# Reading a minibinder interface on a cyclase domain, one step at a time

The target was an adenylate/guanylate cyclase domain-containing protein from Cyanophyceae, a member of a family whose catalytic domains make cyclic nucleotides.

Target sequence: MILAIDLPFQIIIIYLKKRLKNGEKNIAEQVSNVTVLFSDLHHFTQLYQSMSAQEVVAVLNEMVTAFDEMAEKYGIDKIKTIGDGYMAACGLSVPRLDREKRMVEFAVEMLAFVRRFSYEKGLHLDLRIGINSGDVVAGIMGKNKMLYDVWGDTVNIANQLRSACPPGAIMVSQNICDRLQDLYEFEPIGEIQEPGKQKLLAWQLRSTQQPVNATATKEWKSEK

The binder was a 92-residue minibinder.

Starting binder sequence: MGPAERRRIIERFKQRFLRILDRLEELVNRMRRARSARERREIIRQMQGAGRELMADINEMERDYPGISDELLELYKIGYTGLQKYIRRAQQ

Backbone model:
């Protein structure tokens, strides 16, 4: 059976109807009002310089396990892992009016976890995170190994934000900033554009933590 | 039980399942349009009712028609499990 992946219930309904009617149509469903997150790890490949492949896999598994637990806590739908990357959505299966807030809370906790984990392990890992909202297309593709995925411009924009994001930061689109500016401070980054892609206005969540190079919070500012 | 009777029983459960799935599809669509907690709770109550119908059909197949269709029973269970997960997430 192909349902090892956590599928949105609306997709399960379509799949079941297809199976009961002996149809073999691709499944693609437009879903409105979805917040998408992409993340990846800065310096992940450098782990192989000082760690065995088994140790690198153990590090990844521990982080993904923690991310999955956080996703459950905030009502976030995990989509997939892509190497060292993590892709998630909010409001995809169950609609959520506070989807943007939930996703930023999730992202903040992800950053804090990776920083703490990296410090405790003597590693130099950081996350890069991109977040955007909009309509998506969700579905199942592939004949032999059916893969659940999410597509569309909303998804592409979230990925562009992640790609432009500095290590240890969260970059968001204008629509996330507009919805959450009463709860969070965002620094304007301005226009970003990958070759062949649309221009978009990006914002970075302002950190309450010390800059990346800081060694201590209070003493950094006052004495050293 | 002969082949024709077996096919009629399987078709009967398929049609019941399709009717429940149609109702569940409408309930999911209503959930996406819902504007109040009262409306969401009413939709969840109706989903719980559909879940009881799915389980009743599962129990009937297992009790009264053991081995009638392993495939159909599996599809029913996928629907039931997916529904229970949706309800749990909707109540978070």
């Amino acid at each position: 059976m192909i349902l090892a992946i956590d599928l949105p219930f609306q997709i399960i309904i379509i799949y079941l109807k297809k199976r009961l009617k002996n149809g073999e149509k691709n499944i693609a469903e437009q879903v409105s009002n979805v917040t998408v997150l992409f993340s990846d790890l800065h310096h992940f490949t450098q782990l192989y310089q000082s760690m065995s492949a088994q140790e690198v896999v153990a590090v990844l598994n521990e982080m993904v396990t923690a991310f999955d637990e956080m996703a459950e806590k905030y009502g976030i739908d995990k989509i997939k892992t892509i190497g060292d990357g993590y892709m998630a959505a909010c409001g995809l299966s169950v609609p959520r009016l506070d989807r943007e807030k939930r996703m930023v809370e999730f992202a903040v906790e992800m950053l804090a976890f990776v920083r703490r984990f990296s410090y405790e392990k003597g590693l130099h890992l950081d996350l890069r995170i991109g977040i955007n909202s909009g309509d998506v297309v969700a579905g199942i593709m592939g004949k032999n190994k059916m893969l659940y995925d999410v597509w569309g411009d909303t998804v592409n924009i979230a990925n562009q934000l992640r790609s432009a994001c500095p290590p240890g930061a969260i970059m968001v689109s204008q629509n996330i900033c507009d919805r959450l500016q009463d709860l969070y401070e965002f620094e304007p980054i301005g226009e970003i554009q990958e070759p062949g892609k649309q221009k978009l206005l990006a914002w970075q969540l302002r950190s309450t933590q010390q800059p990346v190079n800081a060694t201590a919070t209070k003493e950094w500012k006052s004495e050293k | 039980m002969g082949p024709a009777e077996r096919r009629r029983i399987i078709e009967r459960f398929k049609q019941r399942f399709l009717r429940i799935l149609d109702r569940l599809e409408e309930l999911v669509n209503r959930m996406r349009r819902a504007r109040s907690a009262r409306e969401r709770r009413e939709i969840i109550r109706q989903m719980q009712g559909a879940g009881r119908e799915l389980m009743a059909d599962i129990n009937e197949m297992e009790r009264d028609y053991p081995g009638i269709s392993d495939e159909l029973l599996e599809l029913y269970k996928i629907g039931y499990t997916g529904l229970q997960k949706y309800i749990r997430r909707a109540q978070q």

The site had three parts. The first was a greasy helical surface on the target, including Phe9, Ile12, Ile13, Leu16 and Leu20, with basic Lys17, Arg19 and Lys21 among them. The second was the loop from Gly91 to Leu97. The third was a set of acidic points, notably Asp6 and Asp77.

The binder met this surface mainly with its first and third helices. On helix 1, Phe17, Leu18, Leu21, Leu24 and Val28 faced target side chains, while Arg32 reached the backbone of the target's loop. On helix 3, Leu75, Ile78, Leu83 and Tyr86 lay against the target, and Lys85 and Arg89 formed salt bridges with its acids.

Nothing here was measured in a laboratory: the structures were computed, and each effect was called from a structure prediction model's own confidence in the interface. Each step was compared with the current lead, the best design so far.

## 1. Leu18Val/Ile78Trp/Gln92Ser

The first step combined three substitutions. On helix 1, Leu18 touched the target's Lys17, Leu20 and Lys21. On helix 3, Ile78 rested against target Leu3 and Leu16. Near the C-terminus, Gln92 made only light contacts.

The calculation favored the triple change, and it became the current lead. Trp78 now reached target Ile2, Leu3, Leu7, Ile12, Tyr15 and Leu16. Val18 kept Leu20 and Lys21 but gave up Lys17, and Ser92 stayed at the margin. The large aromatic surface of tryptophan probably suited this greasy patch, though the three changes were never separated.

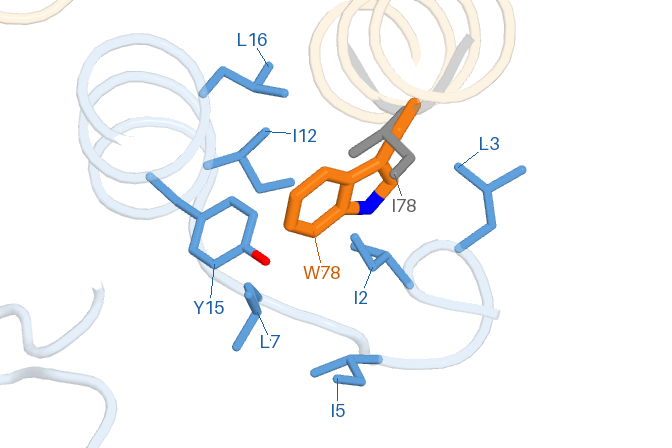
Close-up of Ile78Trp with target Ile2, Leu3, Ile5, Leu7, Ile12, Tyr15 and Leu16; the old side chain is gray, the new one orange and the target's residues blue. The close-ups each come from a single predicted structure, whose polar contacts are dashed; the text goes by what most predictions agree on, which may be fewer bonds.

## 2. Tyr86Leu

This step changed one residue. Tyr86, on helix 3, lay against the target's Phe9 and Val94, bridging the helical surface and the loop. Would a greasy but non-aromatic side chain do the same job?

By the model, the variant was much less likely to bind, and the current lead stayed in place. Leu86 still met Phe9 but no longer Val94, and the binder's Arg89 lost its own contact with Val94. With no other substitution involved, the loss can be assigned to this position; the missing aromatic ring is the likely reason.

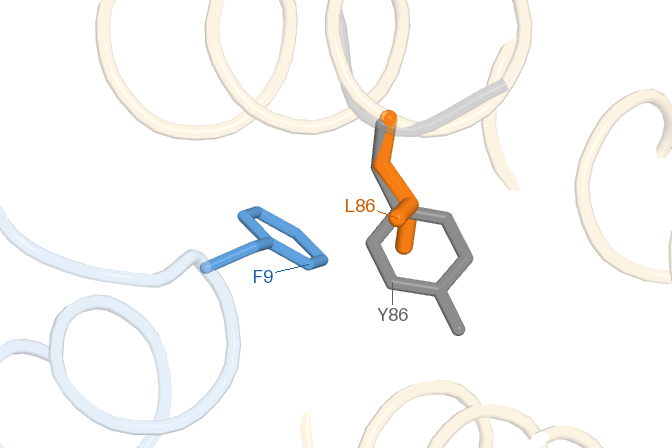
Close-up of Tyr86Leu beside target Phe9, with the old binder laid onto the new pose.

## 3. Phe17Ala/Glu74Lys/Trp78Leu

Here Phe17, which touched target Leu16 and Leu20, became alanine. Glu74, brushing target Met1, became lysine. Trp78, with its broad set of greasy neighbors, became leucine.

The combination was predicted to be deleterious, so the current lead was kept. Ala17 retained only a trace of contact with Leu20, Lys74 had no lasting contact, and Leu78 held Ile12, Tyr15 and Leu16 but not Ile2, Leu3 or Leu7. Two large side chains had shrunk at once, which plausibly left the greasy surface less well covered; their shares cannot be divided.

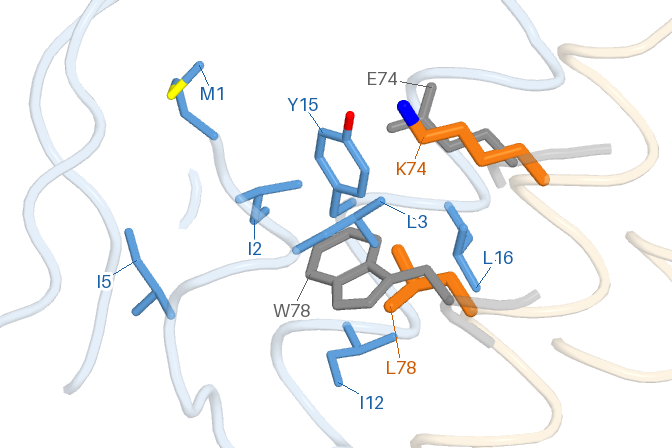
Close-up of Trp78Leu and Glu74Lys with target Met1, Ile2, Leu3, Ile5, Ile12, Tyr15 and Leu16.

## 4. Arg32Lys/Glu74His/Leu75Arg

Arg32 contacted target Val31 and Pro95, and its side chain hydrogen-bonded to the backbone of Ser32, Gly91 and Leu92. It became lysine, keeping its positive charge. Glu74, at the edge, became histidine, and Leu75, set against target Leu16, became arginine.

The calculation strongly disfavored this set, and the current lead did not change. Lys32 formed a salt bridge with target Glu29 and kept Pro95, but all three backbone hydrogen bonds were gone. Arg75 sat near the target's Arg19, a meeting of like charges. Lysine has fewer hydrogen-bonding groups than arginine, which may have mattered, but no single substitution can be blamed.

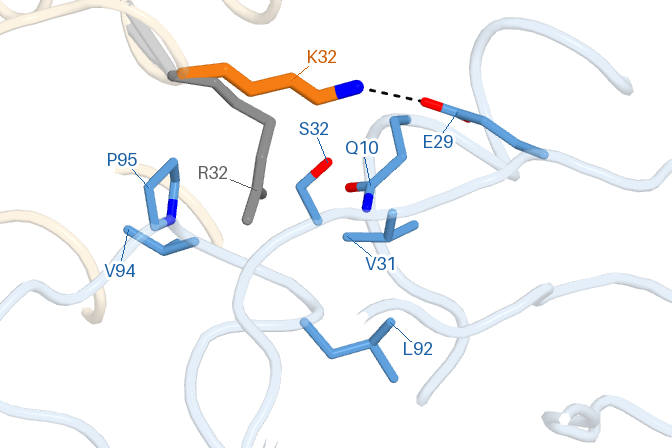
Close-up of Arg32Lys with target Gln10, Glu29, Val31, Ser32, Leu92, Val94 and Pro95.

## 5. Phe17Leu/Trp78Ile/Ser92Gln

This step put leucine in place of Phe17, which touched target Leu16 and Leu20. It also returned two positions to their starting residues: Trp78 to isoleucine and the lightly placed Ser92 to glutamine.

The model judged the variant less likely to bind, so it was not carried forward. Leu17 kept Leu20 but lost Leu16, and Ile78 was left with Ala4 and Leu16. Gln92 actually gained hydrogen bonds, to Arg96, Arg102 and the backbone of Glu72. Those polar gains evidently did not offset the rest, perhaps because less greasy surface was covered around positions 17 and 78.

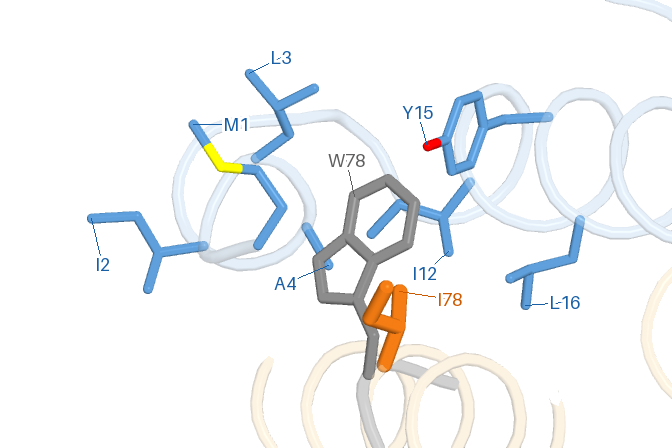
Close-up of Trp78Ile with target Met1, Ile2, Leu3, Ala4, Ile12, Tyr15 and Leu16.

## 6. Glu25Ala/Glu71Ile/Arg88Pro

Three charged residues were replaced. On helix 1, Glu25 touched target Ile13 and formed a salt bridge with Lys17. On helix 3, Glu71 paired with the target's Arg19, while Arg88 had only a faint contact with Glu72.

The outcome was predicted to be strongly deleterious, and the current lead held. The model did not settle on a trustworthy placement, so the new contacts cannot be described. Two substitutions removed acids that had faced basic target residues, and the third placed proline, a poor fit for most helices, inside helix 3. Any of these could have contributed.

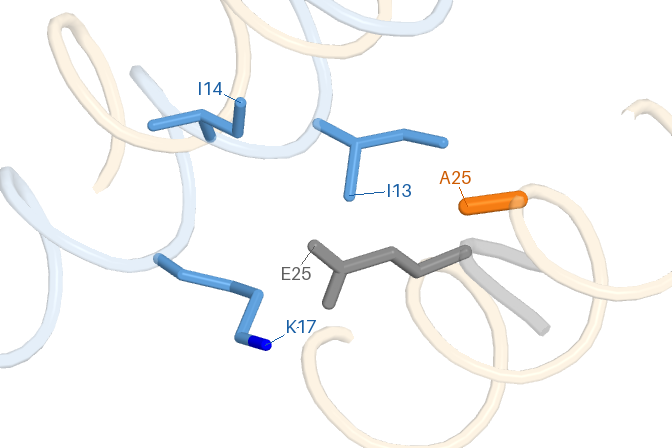
Close-up of Glu25Ala with target Ile13, Ile14 and Lys17, the variant laid onto the earlier design's pose.

## 7. Ala90Met

Ala90 sat near the end of helix 3, its small side chain against the target's Val94. This step replaced it with methionine and changed nothing else.

The substitution was predicted to be beneficial, and the current lead now carried Met90. The new side chain kept Val94 and added Pro95. A longer, flexible, greasy side chain probably covered more of this part of the loop, and here the gain belongs to one residue.

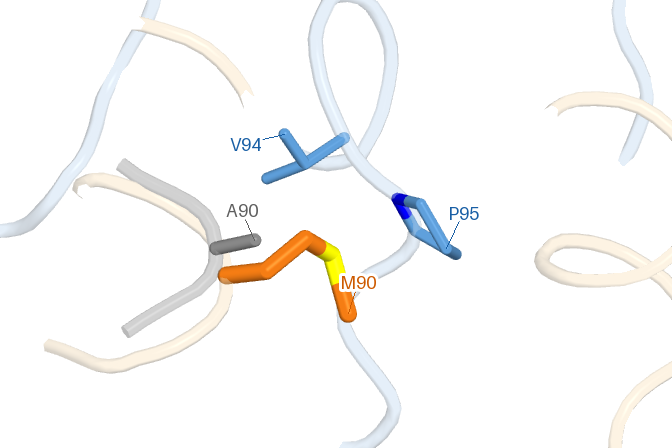
Close-up of Ala90Met with target Val94 and Pro95.

## 8. Leu21Ile/Leu83Glu/Arg89Lys

Leu21, on helix 1, touched target Ile13, Leu16 and Lys17. Leu83, on helix 3, rested on Phe9. Arg89 formed salt bridges with Glu72 and Asp77, hydrogen-bonded to Ser93 and touched Val94, but also sat close to the target's like-charged Arg96. They became isoleucine, glutamate and lysine.

The trio was more likely to bind, by the model, and all three entered the current lead. Ile21 gave up Ile13, while Glu83 still lay against Phe9. Lys89 kept Asp77, Ser93 and Val94, lost Glu72, and hydrogen-bonded through its own backbone to Arg96. Elsewhere, Asp22 paired with target Lys21, and Met47 reached Phe9. Some like-charge strain near Arg96 may have eased, but the contacts do not show which substitution helped.

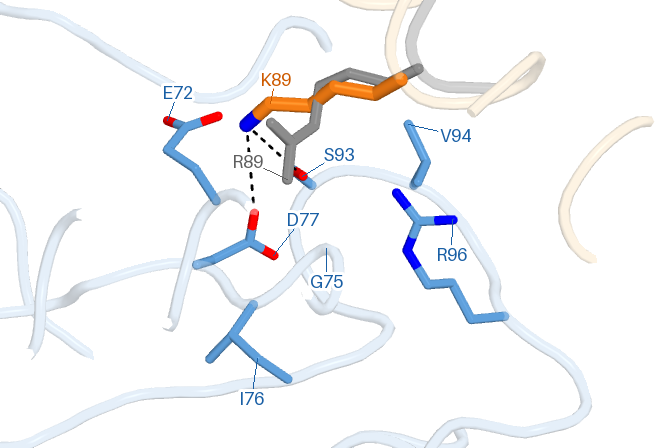
Close-up of Arg89Lys with target Glu72, Gly75, Ile76, Asp77, Ser93, Val94 and Arg96.

## 9. Val18Ala/Glu25Arg/Arg40Gln

Val18 touched target Leu20 and Lys21, and Glu25 met Ile13 while holding its salt bridge with Lys17. Arg40, on helix 2, only grazed Leu97. The replacements were alanine, arginine and glutamine.

This set was disfavored by the calculation, and the current lead stood. Ala18 kept a slight touch on Leu20, and Gln40 remained peripheral. Arg25 still met Ile13 but now faced Lys17 with the same charge. Swapping attraction for repulsion there is a reasonable suspect, alongside the smaller residue at 18.

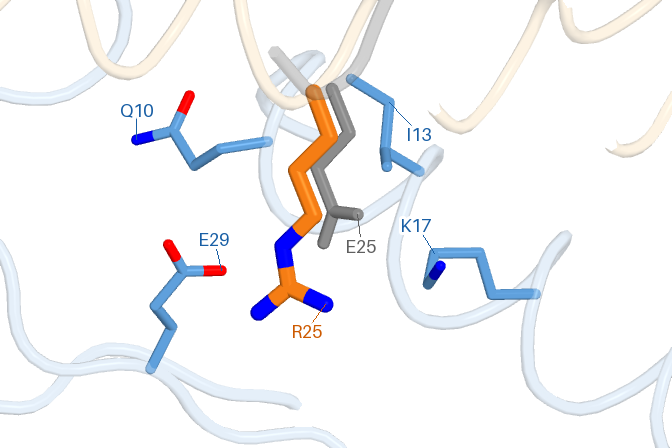
Close-up of Glu25Arg with target Gln10, Ile13, Lys17 and Glu29.

## 10. Tyr86Val

The talk returned to Tyr86, still against target Phe9 and Val94. This time valine, shorter than leucine and branched close to the backbone, was tried alone.

By the model, binding became far less likely, and the current lead kept its tyrosine. No dependable placement emerged, so the new contacts remain unknown. Like leucine before it, valine lacks the aromatic ring, the probable common cause.

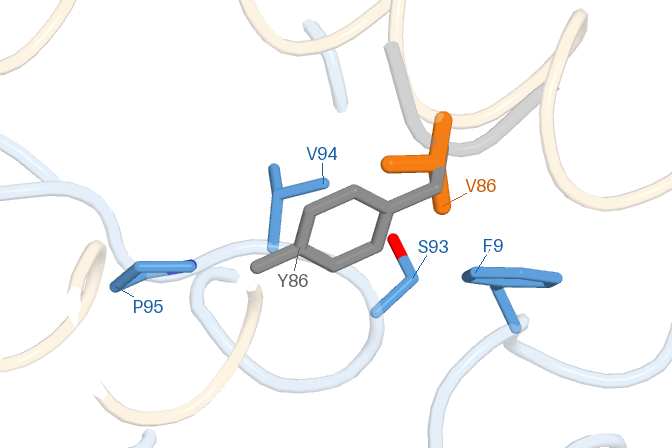
Close-up of Tyr86Val with target Phe9, Ser93, Val94 and Pro95.

## 11. Arg40Lys/Glu83Lys/Lys89Asn

Arg40 again had only a light touch on target Leu97. Glu83 lay against Phe9. Lys89 held the salt bridge with Asp77, the hydrogen bond to Ser93 and the contact with Val94, along with its backbone link to Arg96. The first two became lysine and the third asparagine.

A large deleterious effect was predicted, and none of the three was retained. The pose was too uncertain for new contacts to be read. Asparagine carries no charge with which to answer Asp77, a likely handicap, but the reversed charge at 83 came with it.

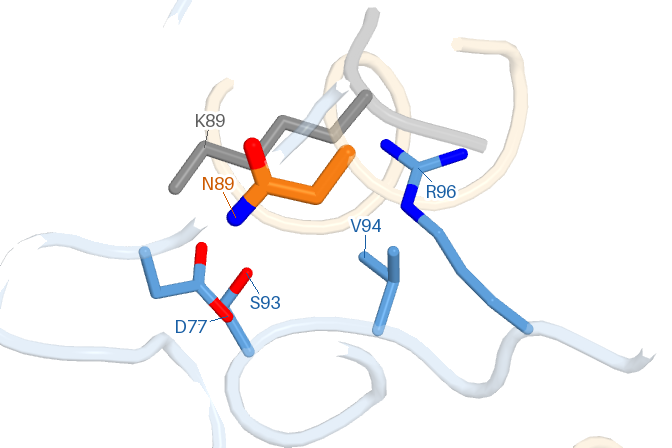
Close-up of Lys89Asn with target Asp77, Ser93, Val94 and Arg96, the variant laid onto the earlier design's pose.

## 12. Phe17Gly/Gly82Asn/Glu83Tyr

Phe17 covered target Leu16 and Leu20 and became glycine. Gly82, just grazing Phe9 and Ile12, became asparagine. Its neighbor Glu83, against Phe9, became tyrosine.

The calculation strongly disfavored the result, and the current lead remained. Yet several contacts had grown: Asn82 rested on Phe9 and Ile12, Tyr83 kept Phe9, and three helix 1 residues newly met Ile13. Against that, Gly17 barely reached Leu20, and Asp22 lost its salt bridge. Losing the whole side chain at 17 may have hurt, but the contacts alone do not account for so large a drop.

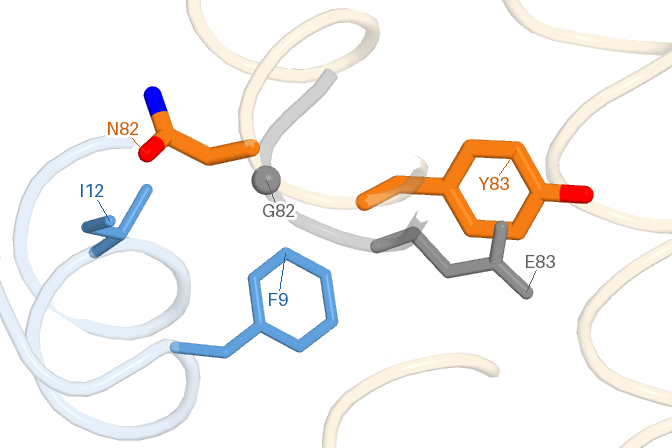
Close-up of Gly82Asn and Glu83Tyr with target Phe9 and Ile12.

## 13. Lys14Glu/Leu24Asn/Lys85Leu

Lys14, early in helix 1, lightly touched target Leu20. Leu24 lay on Phe9, and Lys85 formed a salt bridge with Asp6. The substitutions were glutamate, asparagine and leucine.

The variant was predicted to be highly deleterious and was set aside. Its placement was not reliable enough to list new contacts. Leucine cannot pair with Asp6, and asparagine offers Phe9 a more polar partner; either could plausibly have contributed.

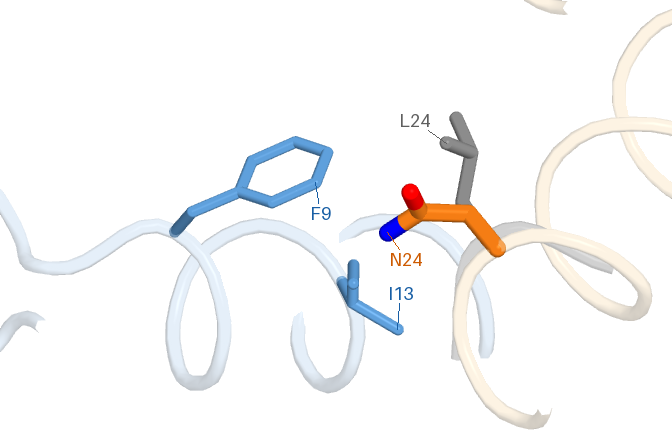
Close-up of Leu24Asn with target Phe9 and Ile13, the variant laid onto the earlier design's pose.

## 14. Glu74Ala

Glu74 sat at the rim of helix 3 with only a slight touch on target Leu3. It was changed to alanine, alone. How much could so marginal a residue matter?

By the model, a great deal: the variant was much less likely to bind, and Glu74 stayed in the current lead. Ala74 made no lasting contact. On helix 1, Ile21 lost Leu16, Asp22 lost its salt bridge with Lys21, and Glu25 kept its salt bridge but lost other contact with Lys17. Nothing at position 74 itself explains an effect of this size.

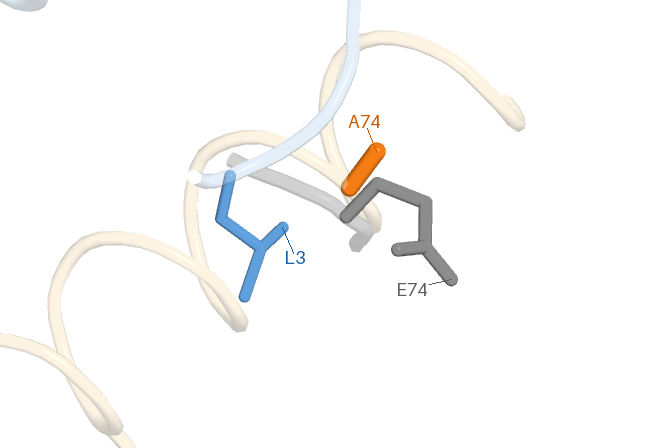
Close-up of Glu74Ala with target Leu3.

## 15. Lys14Leu/Ile21Val/Arg32His

Lys14 was again near target Leu20, and Ile21 touched Leu16 and Lys17. Arg32 still met Val31 and Pro95 and hydrogen-bonded to the backbone of Ser32, Gly91 and Leu92. They became leucine, valine and histidine.

The calculation came out heavily against the set, leaving the current lead as it was. No firm pose was available for the new side chains. Histidine, like lysine earlier, has fewer hydrogen-bonding groups than arginine, so it may have served the loop backbone less well; the other two changes leave that unproven.

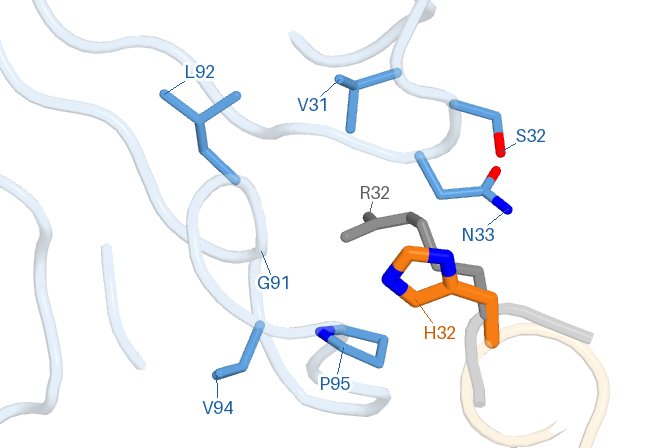
Close-up of Arg32His with target Val31, Ser32, Asn33, Gly91, Leu92, Val94 and Pro95, the variant laid onto the earlier design's pose.

## 16. Lys14Met/Val18Ala/Met90Val

Lys14, beside target Leu20, became methionine. Val18, against Leu20 and Lys21, became alanine. Met90, which covered Val94 and Pro95, became valine.

The model rated this combination far less likely to bind, and it was not adopted. Its contacts could not be read with confidence. Both Val18 and Met90 had given way to smaller greasy residues, so lost coverage is a fair guess, with Lys14 a further unknown.

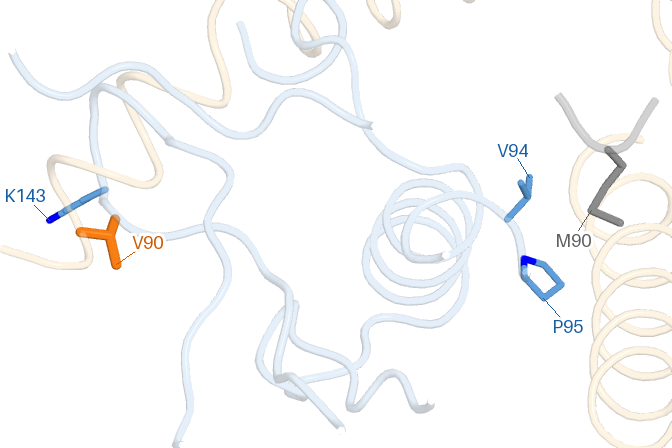
Close-up of Met90Val with target Val94, Pro95 and Lys143, the variant laid onto the earlier design's pose.

## The final design

The best design was therefore the one reached at step 8. It differed from the start by Leu18Val, Leu21Ile, Ile78Trp, Leu83Glu, Arg89Lys, Ala90Met and Gln92Ser, and the calculation strongly favored it over the starting binder.

Final binder sequence: MGPAERRRIIERFKQRFVRIIDRLEELVNRMRRARSARERREIIRQMQGAGRELMADINEMERDYPGISDELLELYKWGYTGEQKYIRKMQS

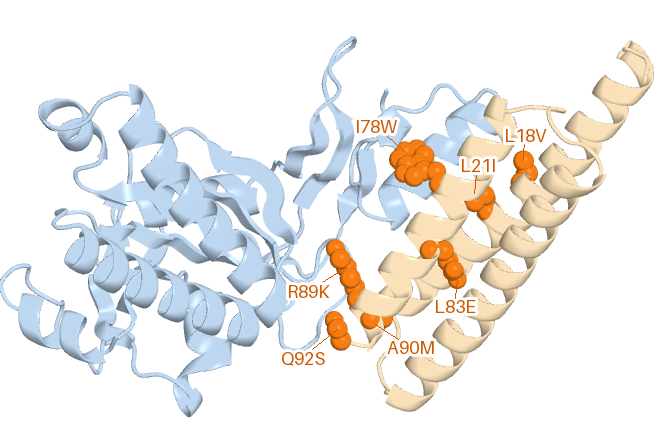
The whole final complex, with the target pale blue, the binder pale orange and the side chains that differ from the start shown as orange spheres.

## What this target wants from a binder

The clearest lesson was at position 86. The predictions favored an aromatic tyrosine against target Phe9 and Val94, and both leucine and valine failed badly there on their own. Position 90 favored a long, greasy methionine over alanine beside Val94 and Pro95; the later valine variant agreed, though it came with other changes.

Around target Ile2, Leu3, Ile12 and Tyr15, the predictions favored a large aromatic residue at 78. Phenylalanine at 17 suited Leu16 and Leu20, and every smaller replacement belonged to a disfavored set. Both lessons rest on combined substitutions.

Charge called for matching. An acid at 25 suited Lys17, and lysine at 85 and 89 suited Asp6 and Asp77. Arginine at 32 appeared best equipped for the loop backbone, since neither lysine nor histidine appeared in a successful set. These, too, were never tested alone.

Two positions called for caution. Glutamate at 74 was worth keeping despite its faint contact, for reasons the model did not reveal. At 83, glutamate arrived in a favored set while lysine and tyrosine fell in disfavored ones, again without a clear cause.

Overall, the predictions favored broad greasy cover over the helices, opposite charges at the rim and an arginine for the loop. They advised against trimming large side chains, placing like charges together, or dismissing a residue because it seemed to touch little.